Researcher: The target is a helix-turn-helix domain containing protein: MYIRDEDLRRNLELLLTTKSRNEIVESIKATGVKFHQYNIDRFIQGKAVSIETLKKLDKYVTVTMQLEYNH

The starting nanobody, numbered sequentially, is: EVQLVESGGGLVQAGGSLRLSCAASGFTLRGNVVDWYRQAPGKQRVVVASILSDTFSTYSNSVKGRFTISRDNAKNTVYLQMNSLKPEDTAVYYCAAWDEIYEGDEPYYYWGQGTQVTVSS

In silico complex, binder last:
Amino acid sequence: MYIRDEDLRRNLELLLTTKSRNEIVESIKATGVKFHQYNIDRFIQGKAVSIETLKKLDKYVTVTMQLEYNH
Amino acid sequence: EVQLVESGGGLVQAGGSLRLSCAASGFTLRGNVVDWYRQAPGKQRVVVASILSDTFSTYSNSVKGRFTISRDNAKNTVYLQMNSLKPEDTAVYYCAAWDEIYEGDEPYYYWGQGTQVTVSS
Repeated sequence: MYIRDEDLRRNLELLLTTKSRNEIVESIKATGVKFHQYNIDRFIQGKAVSIETLKKLDKYVTVTMQLEYNH
Repeated sequence: EVQLVESGGGLVQAGGSLRLSCAASGFTLRGNVVDWYRQAPGKQRVVVASILSDTFSTYSNSVKGRFTISRDNAKNTVYLQMNSLKPEDTAVYYCAAWDEIYEGDEPYYYWGQGTQVTVSS
């Protein structure tokens, strides 16, 4: 589950080659949490984001990579 | 007094090229995500290209391979190079960006006024 920021960013960028930012935002929000497109944008740019944002992104990327690469 | 101003639109024949510019004043585009949207007559506004970092940009499938987004930090300007234009690319093109000044819980998203691109056959 734990991913270093650089590894998380690389995998998120991979997902962004086939998914829009809006699709990712909506998927995260569907789990019942607040999330906004600027959270992705700041993280991709290497800017500081809250620990809560990192947890939300880490969870989304981990689950999505498992679903798409374990089928 | 944040402004985004698009320019470079016009009439071009199919197969031609145009370069759109998005000049910013009142904030710095460097280190920010900048999006290009387009809105064809009677259609919803959709994203066609985004520069998410100096090394990562994304494109819609309809423009991938034909359009290139870039940024000139010295001029505080983002460009959209549009090659191999098709009549389907006819639209008003908008640039948009986040304000890095964090006011309240969410940053403010700014839009330009748009520039018309018309591609004739």

Modeller: All structures and binding effects here are predicted, not measured.

Researcher: The first step is L52I in CDR2, where the binder's leucine rests against target Ile44. What happens?

Modeller: The variant is predicted to bind better and becomes the current lead. Ile52 touches target Arg21, Asp41 and Ile44, and its backbone hydrogen-bonds to Gln45. Branching nearer the backbone probably fits this surface more closely.

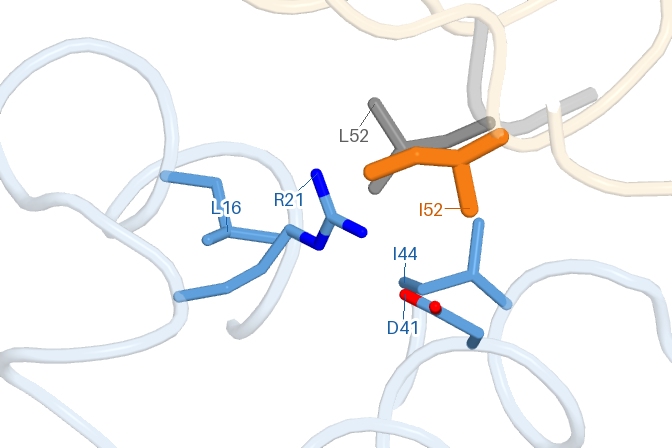
L52I, with the old side chain gray, the new one orange, and target Leu16, Arg21, Asp41 and Ile44 blue. Here and below, any dashes link polar atoms that lie close in one sampled model; the text goes by what most predictions agree on, which may be fewer bonds.

Researcher: What about S50E? This CDR2 serine hydrogen-bonds to target Arg21.

Modeller: Computed binding goes down sharply, so Ser50 stays. No reliable bound arrangement emerges. Glutamate could pair with arginine in principle, but may be too long here.

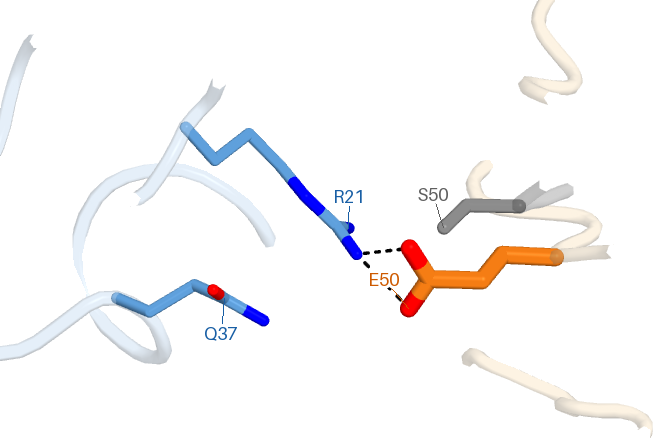
S50E beside target Arg21 and Gln37.

Researcher: V33R replaces a CDR1 valine lying against target Asp41 and Gln45.

Modeller: That design is far less likely to bind, by the model, and is dropped. Its placement is uncertain, but arginine plausibly crowds the site and repels nearby target Arg21.

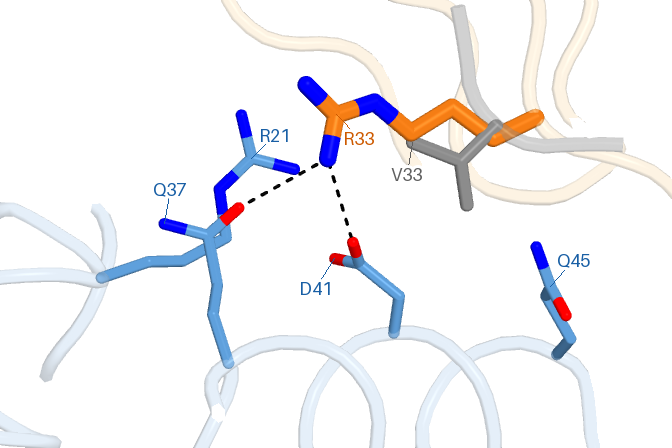
V33R with target Arg21, Gln37, Asp41 and Gln45.

Researcher: And E103H+P107M in CDR3? Glu103 hydrogen-bonds to target Asn39 and Thr53, while Pro107 meets target Tyr38.

Modeller: This is expected to be a weaker binder, so neither edit is kept. Neither new residue holds a consistent contact, and either loss could be responsible.

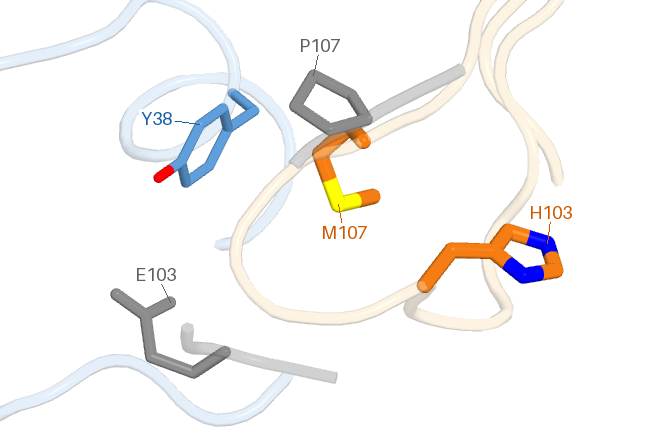
E103H+P107M near target Tyr38, with the old binder overlaid on the new pose.

Researcher: I101P changes a CDR3 isoleucine that only grazes target Tyr38 and Arg42.

Modeller: Computed binding is about the same, and the current lead stands. Proline settles against target Tyr38 and binder Glu100 gains a salt bridge to target Arg42, apparently without net benefit.

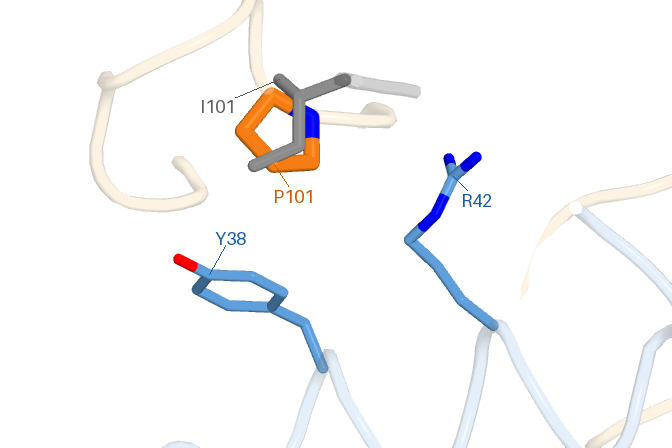
I101P beside target Tyr38 and Arg42.

Researcher: How does V33A+D105Y fare? Val33 contacts target Asp41 and Gln45, and the backbone of CDR3's Asp105 hydrogen-bonds to target Tyr38.

Modeller: It is predicted to bind better, and both edits carry forward. Ala33 still touches target Asp41, while Tyr105 has no stable partner. Contacts elsewhere are both gained and lost, leaving the cause unclear and neither edit with sole credit.

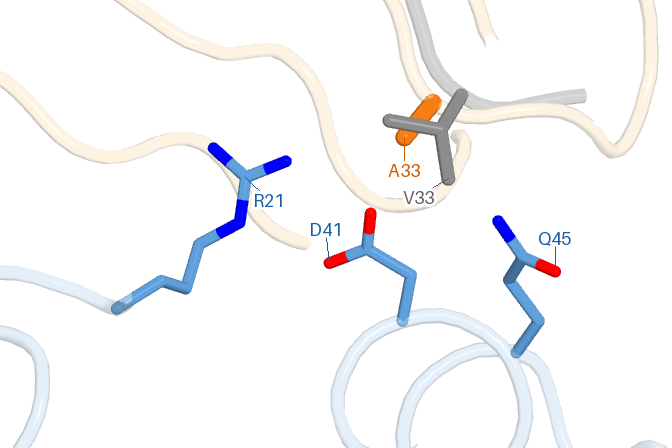
V33A with target Arg21, Asp41 and Gln45.

Researcher: In A33Q+F56R, the alanine touches target Asp41, and the CDR2 phenylalanine covers target Glu13, Leu16 and Ile44.

Modeller: Computed binding falls steeply, and the pair is discarded. There is no dependable pose to inspect. Glutamine may crowd position 33, or arginine may suit the largely hydrophobic patch poorly.

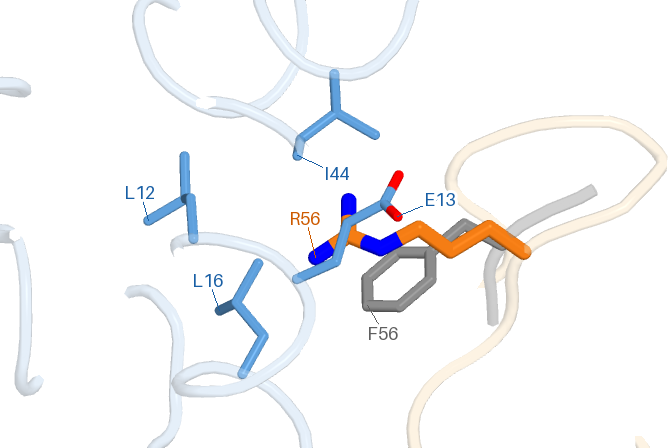
F56R overlaid on the earlier design's pose, with target Leu12, Glu13, Leu16 and Ile44.

Researcher: What about E100P+I101P? Glu100 forms a salt bridge with target Lys47, and Ile101 skims target Tyr38 and Arg42.

Modeller: The design is more likely to bind, by the model, and becomes the current lead. Pro100 nestles among target Tyr38, Asp41, Arg42 and Gln45, with a backbone hydrogen bond to Arg42. Pro101 meets target Tyr38, and binder Asp99 takes over the salt bridge. Since I101P alone was neutral earlier, the gain probably comes from Pro100 or from both prolines shaping the loop.

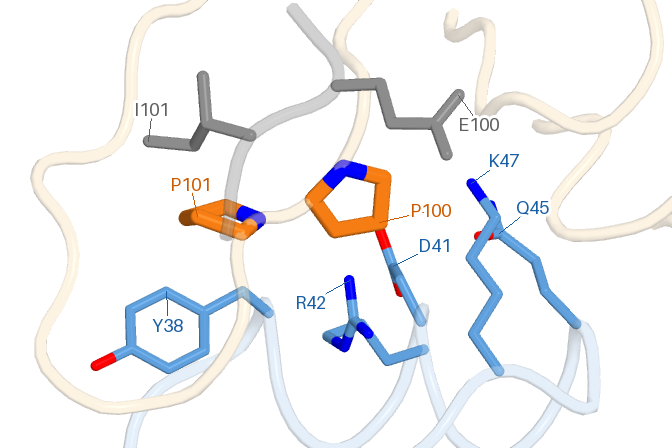
E100P+I101P with target Tyr38, Asp41, Arg42, Gln45 and Lys47, the old binder overlaid on the new pose.

Researcher: Y105E replaces a tyrosine in faint contact with target Tyr38.

Modeller: Predicted binding worsens, so Tyr105 stays. The glutamate's backbone hydrogen-bonds to target Tyr38, but binder Asp99 loses its salt bridge and Pro100 some packing. An acid here may shift the loop unfavorably.

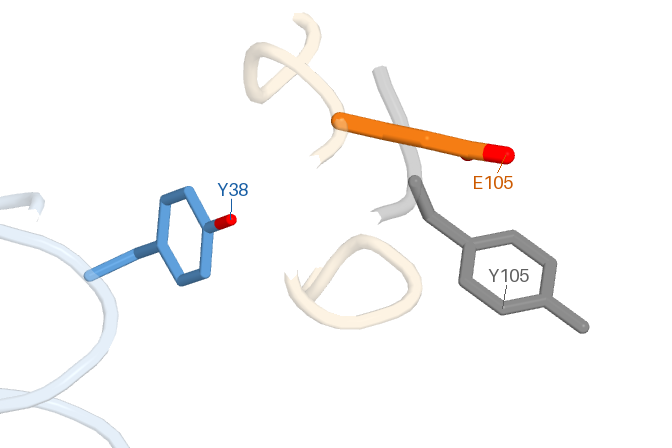
Y105E beside target Tyr38.

Researcher: And P100I, at the proline touching target Tyr38, Asp41, Arg42 and Gln45?

Modeller: A weaker binder is expected, and proline is retained. Of those partners, isoleucine keeps only Tyr38. Proline's compact ring likely positions the backbone for the others.

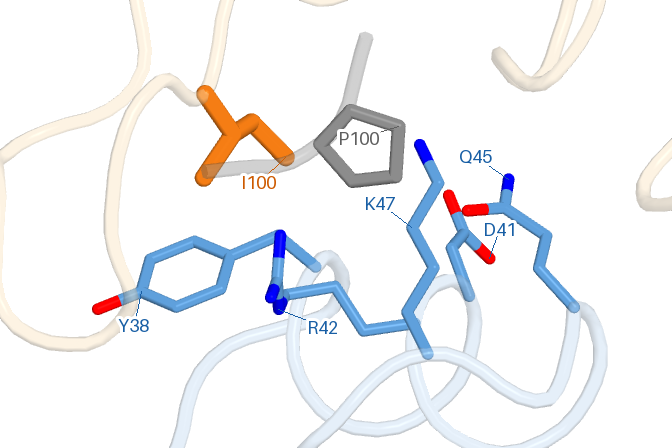
P100I among target Tyr38, Asp41, Arg42, Gln45 and Lys47.

Researcher: The next step is N32S+I52L. CDR1's Asn32 hydrogen-bonds to target Lys47, and Ile52 contacts target Arg21, Asp41, Ile44 and Gln45.

Modeller: It is predicted to bind far worse, so both edits are dropped. Ser32 merely brushes target Gln45. Leu52 keeps target Arg21 and Gln45 but loses Asp41 and Ile44, and binder Ser53 loses packing too. That fits the earlier preference for isoleucine, though either edit could contribute.

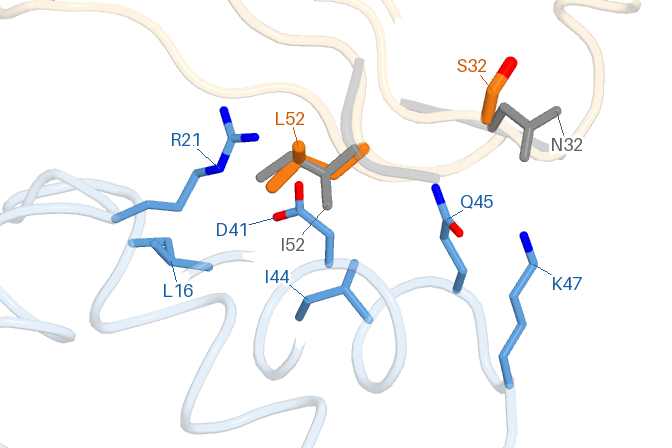
N32S+I52L with target Leu16, Arg21, Asp41, Ile44, Gln45 and Lys47.

Researcher: Y102S changes a CDR3 tyrosine lying across target Arg42 and the target's loop at Ala48, Val49 and Ser50.

Modeller: Computed binding goes down, and the current lead holds. Serine makes no lasting contact, and binder Ser53, Thr58 and Asp99 lose interactions. A side chain this small may let the wider interface shift.

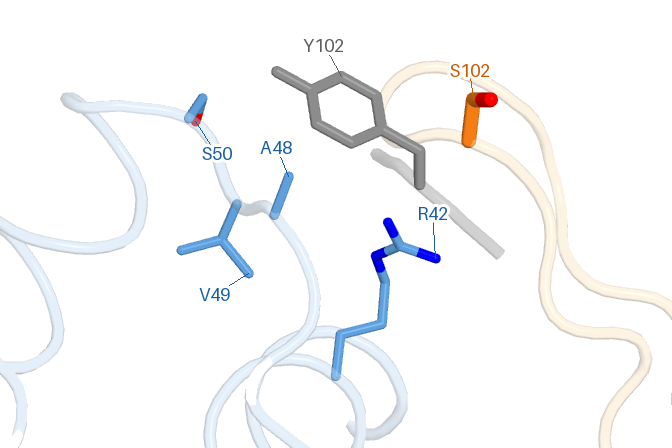
Y102S with target Arg42, Ala48, Val49 and Ser50.

Researcher: What does W98Y do? This CDR3 tryptophan touches target Gln37 and Tyr38 and hydrogen-bonds to Asp41.

Modeller: It is expected to give a stronger binder and is adopted. Tyrosine keeps the packing against target Tyr38 and the bond to Asp41, while binder Asn32 loses its bond to target Lys47. The smaller ring may fit more easily, but the contacts don't explain the gain.

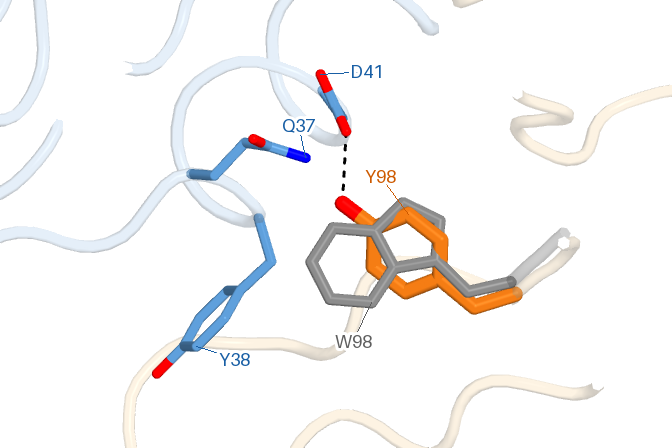
W98Y beside target Gln37, Tyr38 and Asp41.

Researcher: And Y98N, at that same contact with target Tyr38 and Asp41?

Modeller: The model makes binding less likely, so Tyr98 remains. Asparagine holds neither partner, suggesting that a polar group needs the ring's reach and surface here.

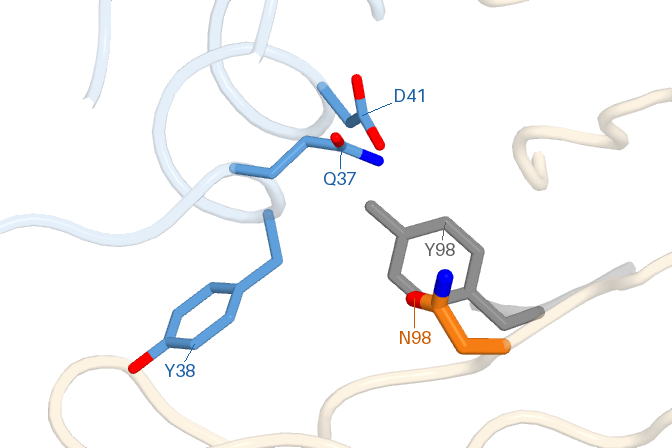
Y98N beside target Gln37, Tyr38 and Asp41.

Researcher: Y102R replaces the tyrosine against target Arg42, Ala48, Val49 and Ser50.

Modeller: Predicted binding hardly changes, and the current lead keeps tyrosine. Arginine only grazes target Tyr38, so the ring's packing appears dispensable. A long side chain may preserve the surrounding interface where serine does not.

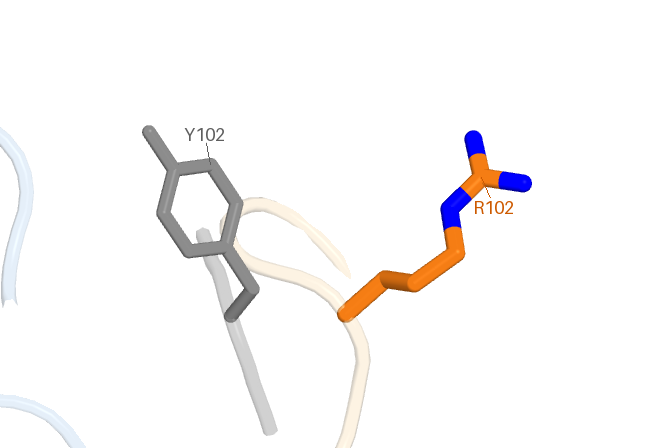
Y102R, with the old binder overlaid on the new pose and no target residue close enough to draw.

Researcher: What about P101M, where proline leans on target Tyr38?

Modeller: The variant is predicted to bind worse and is set aside. Methionine makes only a glancing contact with target Arg42, and binder Thr58 loses its hydrogen bond to target Leu16. With Pro100 alongside, a second proline may help hold the loop's shape.

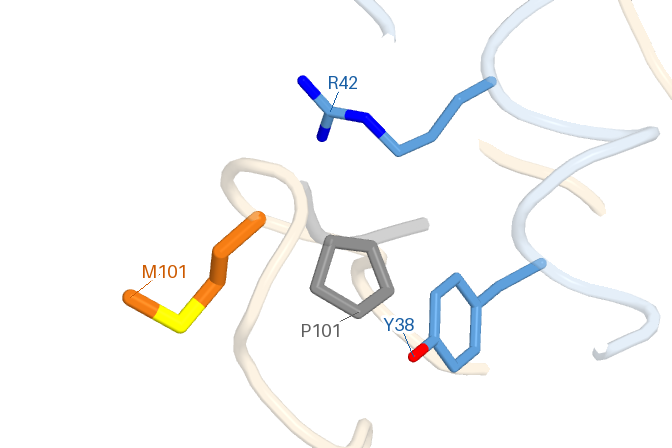
P101M near target Tyr38 and Arg42.

Researcher: P101A+Y109F changes that proline against target Tyr38, plus a CDR3 tyrosine that scarcely reaches target Gln37.

Modeller: Computed binding drops, so neither is kept. Ala101 has no persistent contact, while Phe109 remains marginal. Lost proline packing is a plausible cause, though this step doesn't isolate it.

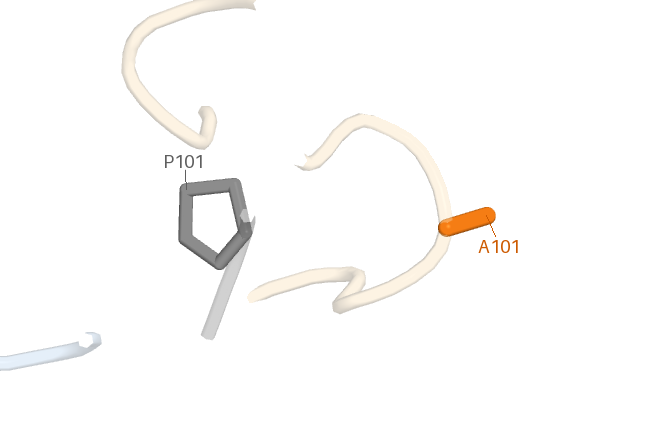
P101A, with the old binder overlaid on the new pose and no target residue near enough to show.

Researcher: And A33V? The alanine now only lightly touches target Asp41 and Gln45.

Modeller: Computed binding goes up, and valine is kept. It sits against target Asp41, and binder Gly31 regains a backbone hydrogen bond to target Gln45. Valine probably fills the space without crowding it. The earlier paired gain may therefore have come from D105Y, although the surrounding design has since changed.

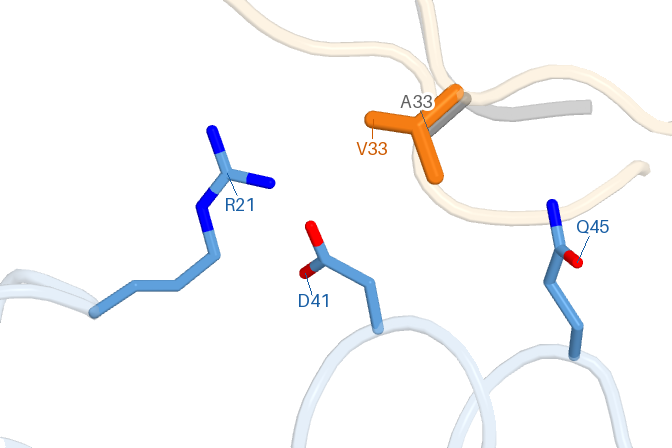
A33V with target Arg21, Asp41 and Gln45.

Researcher: Which design is best overall?

Modeller: The one carrying L52I+W98Y+E100P+I101P+D105Y, which has a confidently modelled interface and is predicted to bind far better than the start: EVQLVESGGGLVQAGGSLRLSCAASGFTLRGNVVDWYRQAPGKQRVVVASIISDTFSTYSNSVKGRFTISRDNAKNTVYLQMNSLKPEDTAVYYCAAYDPPYEGYEPYYYWGQGTQVTVSS

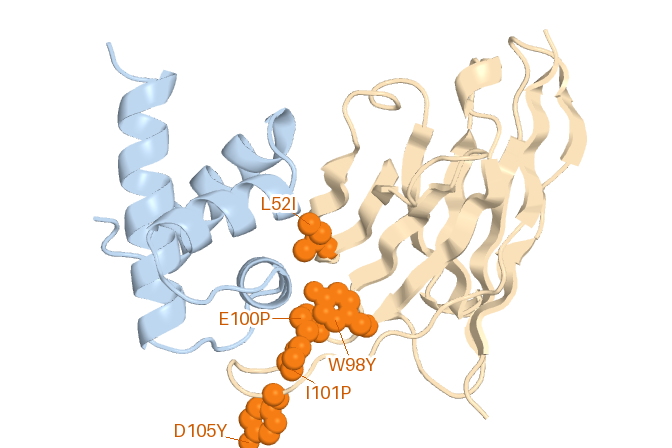
The final complex, with the target pale blue, the binder pale orange, and side chains that differ from the start as orange spheres.

Researcher: What does this target want from a binder?

Modeller: The predictions favor close packing along the target helix from Tyr38 to Gln45. On the binder, that means a compact valine at 33, isoleucine at 52, a hydrogen-bonding aromatic at 98, preferably tyrosine, and prolines at 100 and 101. Binder Phe56 covers target Leu16 and Ile44, binder Asp35 and Ser50 engage target Arg21, and binder Asp99 pairs with target Lys47. Position 102 accepts tyrosine or arginine, and 105 does better with tyrosine than glutamate.

The predictions argue most strongly against long charged side chains at binder positions 33 and 50, even with an opposite charge nearby. They also disfavor small polar residues at 98 and 102, and replacing either of the paired prolines.